# Side-chain changes in a minibinder against an interleukin family protein

The target was an interleukin family protein from Gnathostomata, possibly a single domain of it.

Target sequence: MMKTMGCFSYLLALPFVFAITFSEGRKLRFGVCELSGTSLQEIKTYFDVIRGTVQDQDHVTDTVLLKKILLHNVPALESCCLLRHLLRFYVENVFRHYQATNPLLRRKTSSLSNSFLSVKTTLRQCHDQKKCACGAEANRRLELLREEYEKLDRDTAAIKALGEMDILFNWMEKAKN

Starting binder sequence: MSQEKFDEALKEYLEKKEQFLKEKKDILSNSSKSISQKAEDLEMIFPPFLFWYRYFIDSAQED

The two are predicted to dock like this:
Amino acid sequence: MMKTMGCFSYLLALPFVFAITFSEGRKLRFGVCELSGTSLQEIKTYFDVIRGTVQDQDHVTDTVLLKKILLHNVPALESCCLLRHLLRFYVENVFRHYQATNPLLRRKTSSLSNSFLSVKTTLRQCHDQKKCACGAEANRRLELLREEYEKLDRDTAAIKALGEMDILFNWMEKAKN
Amino acid sequence: MSQEKFDEALKEYLEKKEQFLKEKKDILSNSSKSISQKAEDLEMIFPPFLFWYRYFIDSAQED
């Protein structure tokens, strides 16, 4: 019965998530790494619920953390590593420290962060198969992001990065084949 | 992976686990709510806890 929710997560207890992904499936591809089982649309749906709230909380409107120079003209062989860097960045700096002030916001940001961890797990498989190698360009772009992030106080930076997930998802959408 | 980073992630997880177990106990012991309402309340608190468990596991595997 699906009522035993205490020990199960949506990711563990909901068997239909993967079926939806397979039936509609254009797959995300970063370099030679294909992200089967990942539903970018599902992730975007979680963000849609919180978009207005987190973007309204971002009062630093004269700069962008995810600048075009970070995401444009990424060498194809390094795009997987850049995605891996960005997911780790969000988990370690943004989601880990973000304090939601109401239950719905907390639930949806947790759904997003759990989805990011799921994508990270899939990318670890690619890395283990030598399909997600890091190079100097992906590493340099991560360092540019970190430098801009650290110029802001931690809570302000986290809210700003959350609101910029539109930019991240749009970049990922262009990776569909 | 440093032992210090692992110990910090473990401490964070254990703190969130304790908070989750207390909230779960309060939800399940509330005799004024139906089973359906208790399930909705659990749904609100479980994903935040799950993140901390998965972050801890992920931290142990990054190295």

Every structure here was computed, and every statement about binding is a prediction drawn from those models, not a measurement.

## 1. E12G, E43Q and M44R

The mutant combining E12G, E43Q and M44R ranked far lower than the starting design, which remained the running best. Binder E12 and E43 had formed salt bridges with target R96 and R107, respectively, while M44 lay against target P103 and R107. The mutant could not be placed reliably, but removing acids and adding a positive charge plausibly suited this arginine-rich surface poorly.

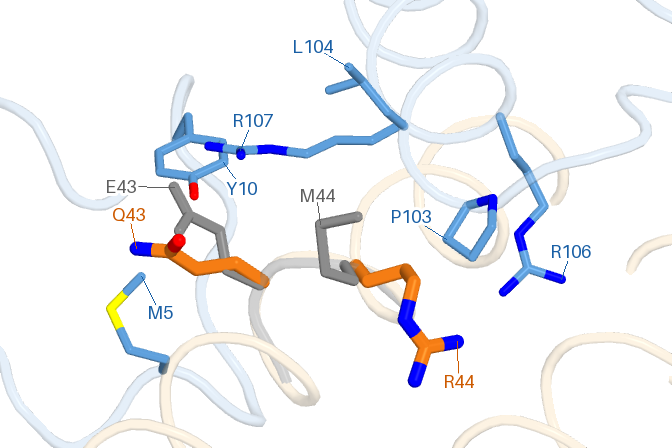
M44R and E43Q overlaid on the earlier pose near target P103, R106 and R107, with old side chains gray, new ones orange and target residues blue. The close-ups each come from a single predicted structure, whose polar contacts are dashed; the text goes by what most predictions agree on, which may be fewer bonds.

## 2. R54V

R54V was predicted to bind more weakly and was dropped. From the binder's second helix, R54 had hydrogen-bonded to target S118 and the backbone of N114 while resting against L117. Valine kept the L117 contact, but its side chain cannot form hydrogen bonds, a likely reason for the decline.

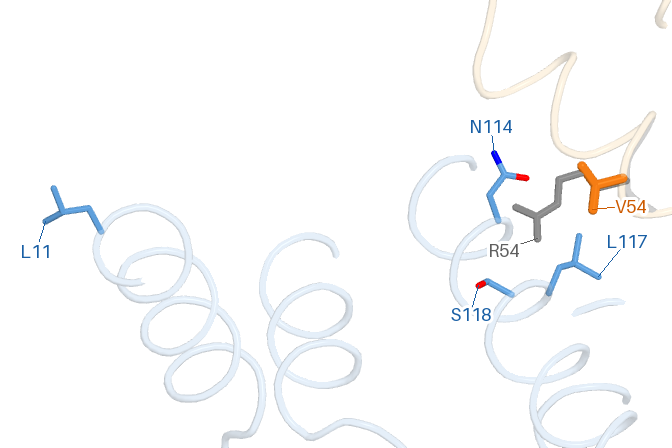
R54V beside target N114, L117 and S118.

## 3. Q61H

Q61H left predicted affinity about the same and was not kept. Near the end of the second helix, glutamine's hydrogen bond to target R124 gave way to packing between histidine and that arginine. The hydrogen bond appeared to be either minor or replaceable.

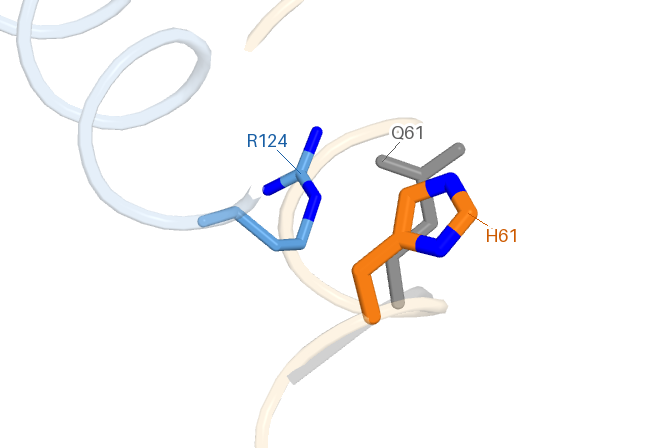
Q61H beside target R124.

## 4. E43Q, P48Y and Y55V

Together, E43Q, P48Y and Y55V ranked about level with the running best, which stayed in place. Binder Q43 only grazed target R107, without the former salt bridge, and Y48 retained target R106 but not S110. Binder V55 still met target R96 but no longer reached V91. Either these losses mattered little, or a benefit from one change masked the cost of another.

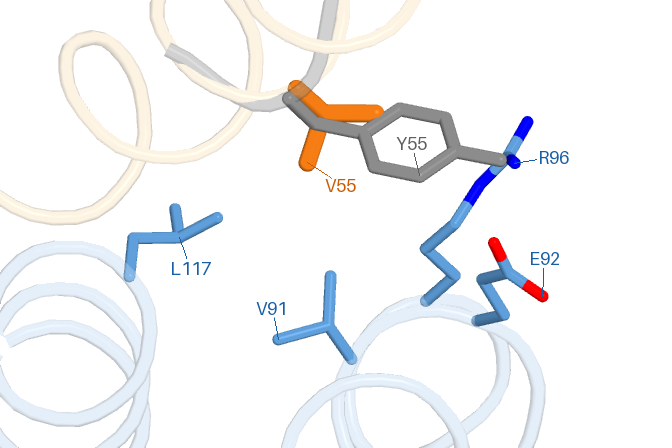
Y55V among target V91, E92, R96 and L117.

## 5. E8N

E8N was expected neither to help nor to hurt, and was set aside. On the first helix, E8 had formed a salt bridge with target R96, whereas asparagine made no lasting contact. The bridge seemed dispensable, perhaps because binder E12 also paired with that arginine.

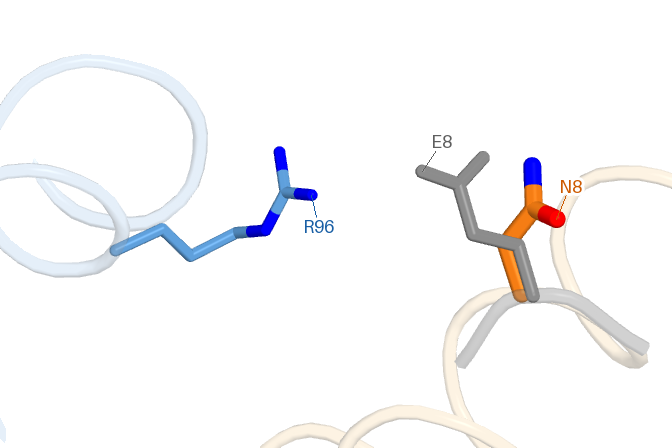
E8N near target R96.

## 6. P48A

P48A was predicted to bind more tightly and became the running best. Proline had touched target R106 and S110; alanine kept R106, while neighboring binder P47 took up the contact with S110. So small a rearrangement hardly explained the gain. Proline lacks the amide hydrogen used in helical hydrogen bonding, so alanine may have given the second helix a more favorable backbone.

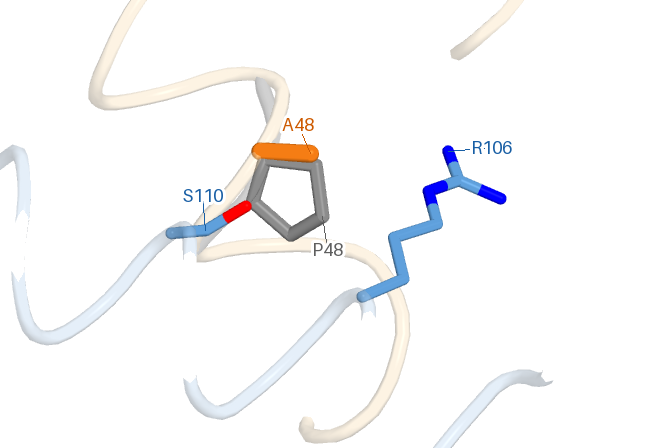
P48A beside target R106 and S110.

## 7. P47N

Added to P48A, P47N ranked higher and was carried forward. Asparagine preserved the backbone hydrogen bond with target N114 but gave up proline's contact with S110. Elsewhere, binder M44 gained contact with target R106, and binder E62 lost a salt bridge to target R124. These exchanges offered no clear explanation, although removing another proline may have further eased the helix.

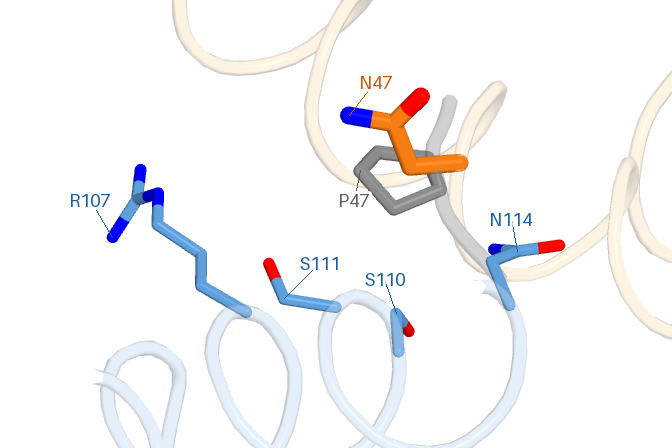
P47N near target R107, S110 and N114.

## 8. E8D

With E8D, predicted affinity was essentially unchanged, and the running best stood. Aspartate preserved the charge, but the shorter side chain did not sustain the salt bridge to target R96. As with E8N, losing that pairing carried no evident cost.

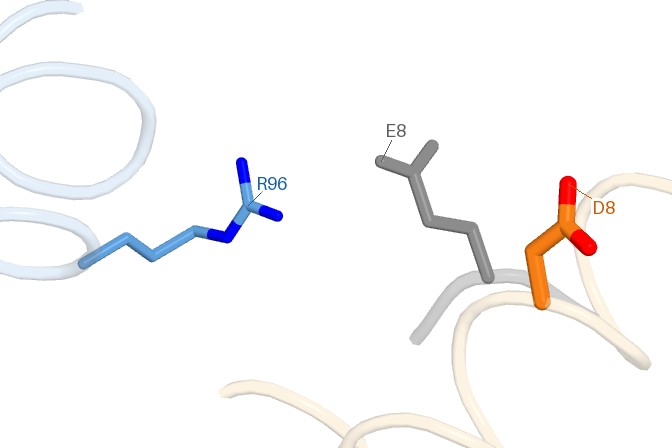
E8D near target R96.

## 9. I45R

I45R was strongly disfavored by the calculation and was discarded. Isoleucine on the second helix had only brushed target R106, but arginine brought a like charge close to it. The salt bridge from binder E23 to R106 disappeared, as did the backbone hydrogen bond between binder F51 and target N114. Repulsion at a marginal position probably disturbed the wider interface.

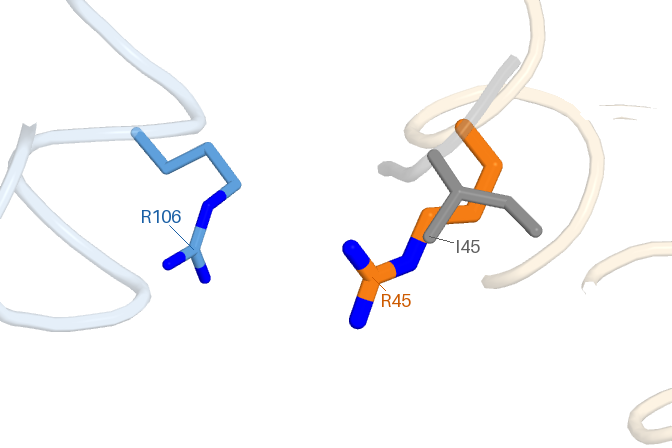
I45R beside target R106.

## 10. N47K, R54Q and E62Y

Predicted affinity was far lower with N47K, R54Q and E62Y, and none was retained. Binder N47 and R54 had both hydrogen-bonded with target N114, while E62, in the binder's terminal loop, had paired with target R88 and K120. No dependable model of the new complex emerged. Losing R54 had already proved unfavorable, but its share of this decline could not be separated from the others.

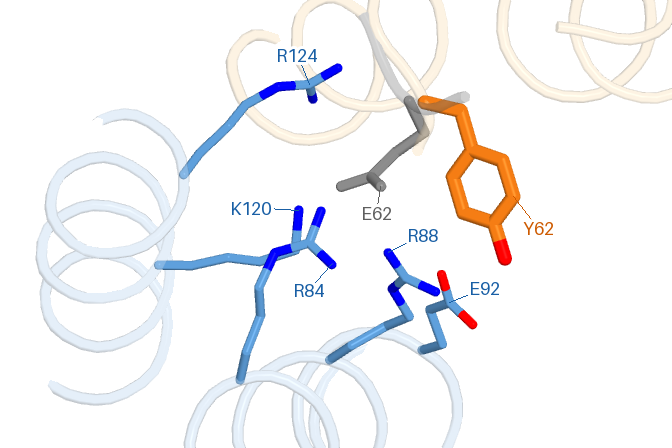
E62Y among target R84, R88, K120 and R124.

## 11. E12T, F51L and E62L

The combination of E12T, F51L and E62L was expected to hurt greatly and was not adopted. Binder F51 had nestled among target V91, F95, R96, S113 and L117, a largely nonpolar patch that leucine might fill less well. The other changes removed acids that had paired with target R96, R88 and K120. With the mutant's placement uncertain, either kind of loss could have been responsible.

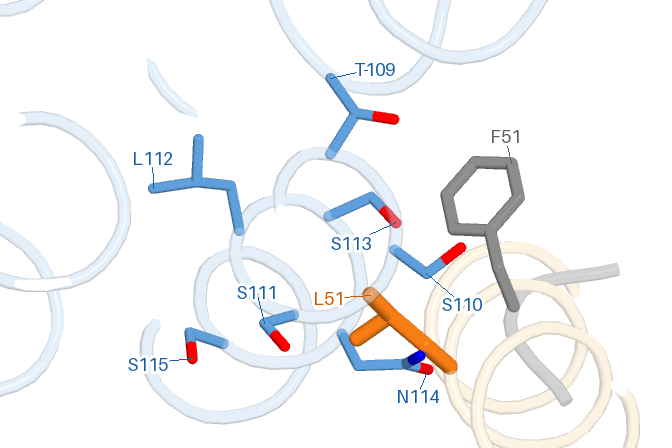
F51L overlaid on the earlier pose near target S110, S113 and N114.

## 12. E23Q, F51L and E62F

The mutant carrying E23Q, F51L and E62F ranked far lower, leaving the running best intact. It lacked the aromatic ring at binder position 51, along with the charges that had paired E23 with target R106 and E62 with target R88 and K120. Its own contacts could not be established, and this mutant alone could not apportion the loss.

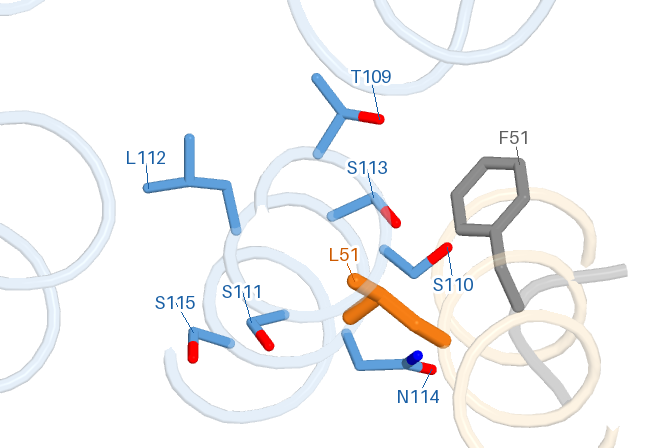
F51L superimposed on the earlier pose, alongside target residues T109 through S115.

## 13. E8D, E23V and R54D

With E8D, E23V and R54D, the design was predicted to bind much more weakly, and the changes were dropped. No convincing binding arrangement was found. Since E8D alone had been neutral, the likelier causes were E23V, which removed the acid facing target R106, and R54D, which removed the hydrogen-bond donor to target N114 and S118.

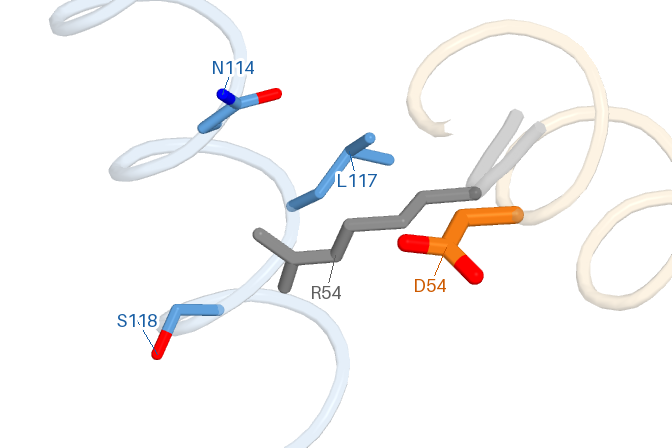
R54D beside target N114, L117 and S118.

## 14. E23Q

E23Q alone gave far lower predicted affinity and was rejected. Glutamate on the first helix had formed a salt bridge with target R106, whereas glutamine found no stable partner. Other contacts shifted too: binder M44 left target R107, and target R88 paired with binder D58 in place of E62. Because glutamine is similar in size to glutamate, the charge itself probably helped hold the binder in position.

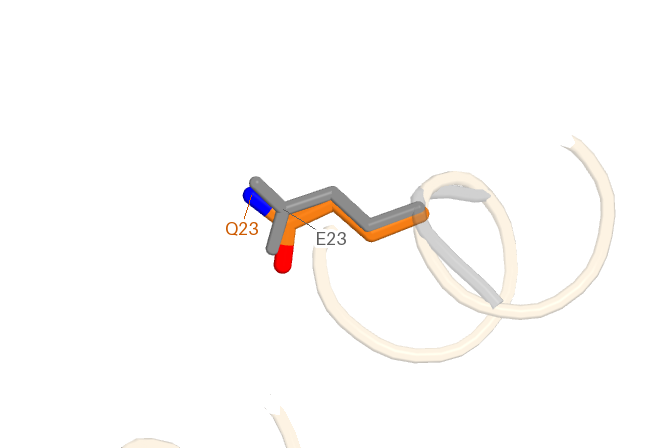
E23Q with the old binder overlaid on the new pose and no target residue near enough to be drawn.

## 15. R54I

The calculation strongly disfavored R54I, so arginine stayed. Like valine before it, isoleucine maintained contact with target L117 but lost the hydrogen bonds to N114 and S118. Both single changes suggested that nonpolar contact could not replace arginine's reach and polar tip.

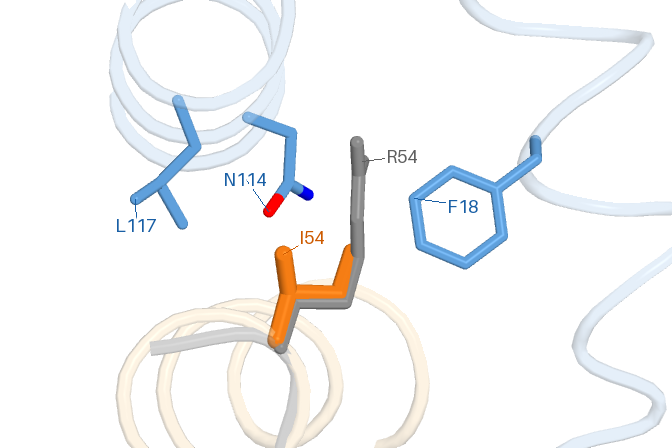
R54I near target F18, N114 and L117, with the old binder overlaid on the new pose.

## 16. A9L, D26E and Y55F

A9L, D26E and Y55F were together favored by the calculation, and all entered the running best. On the first helix, L9 lightly touched target R96 where alanine had made no lasting contact, and position 26 remained without a target partner. Binder F55 kept tyrosine's contacts with target V91 and R96 and added E92. Closer ring packing or better helix formation by E26 could have contributed, but no mutant isolated any of these changes.

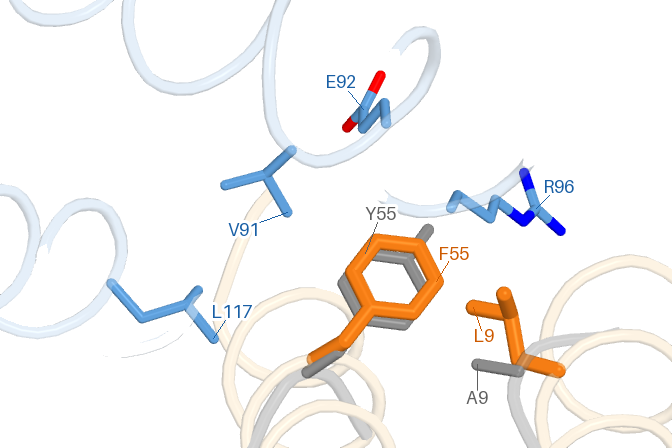
Y55F and A9L near target V91, E92, R96 and L117.

## 17. F55K

F55K was predicted to bind far more weakly and was not kept. The ring had lain against target V91, E92 and R96, and the lysine mutant could not be positioned with confidence. Valine had been tolerated here in mutant 4, albeit with other changes, so a positive charge near target R96 was a likelier problem than loss of the ring alone.

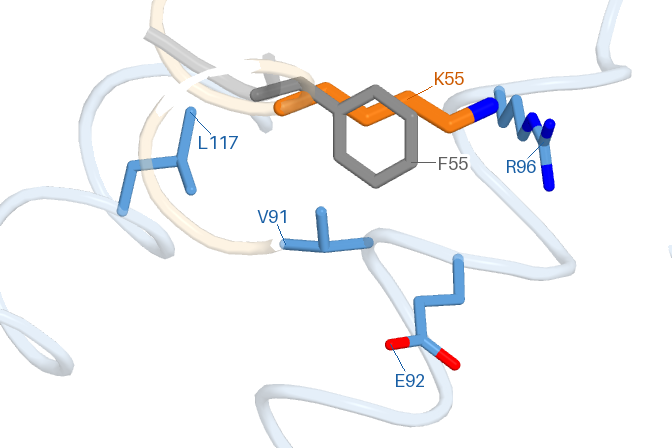
F55K overlaid on the earlier pose among target V91, E92, R96 and L117.

## The resulting design

The overall best was mutant 16, which carried A9L, D26E, P47N, P48A and Y55F. It ranked far higher than the starting design, and its interface was modeled with confidence.

Final sequence: MSQEKFDELLKEYLEKKEQFLKEKKEILSNSSKSISQKAEDLEMIFNAFLFWYRFFIDSAQED

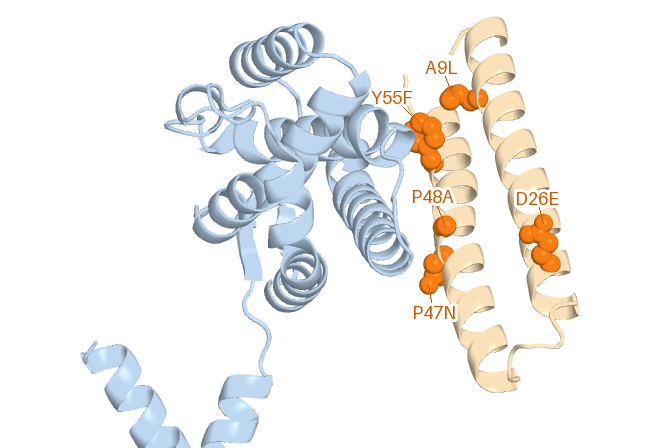
The whole final complex, with the target pale blue, the binder pale orange and side chains that differ from the start shown as orange spheres.

## What the target wants from a binder

The predictions favored a binder that met this target's basic surface with well-placed acids around a nonpolar center. The clearest preferences were for glutamate at binder position 23, facing target R106, and arginine at 54, hydrogen-bonding to target N114 and S118. Binder E12, D41, D58 and E62 also formed salt bridges in the final model, although none was tested alone. Not every polar contact mattered, since E8 and Q61 could each be replaced with little predicted effect.

At the center, the favored design placed binder F51 against target V91, F95 and L117, flanked by binder L50, W52 and F55. Position 55 appeared to need an uncharged side chain able to pack, while the case for F51 rested on its broad contacts and on mutants with several changes. Asparagine at 47 and alanine at 48 were each preferred to proline in the second helix.

The calculation disfavored neutralizing binder E23, exchanging R54 for a branched nonpolar residue, and placing a positive charge at binder position 45 or 55, next to target R106 or R96.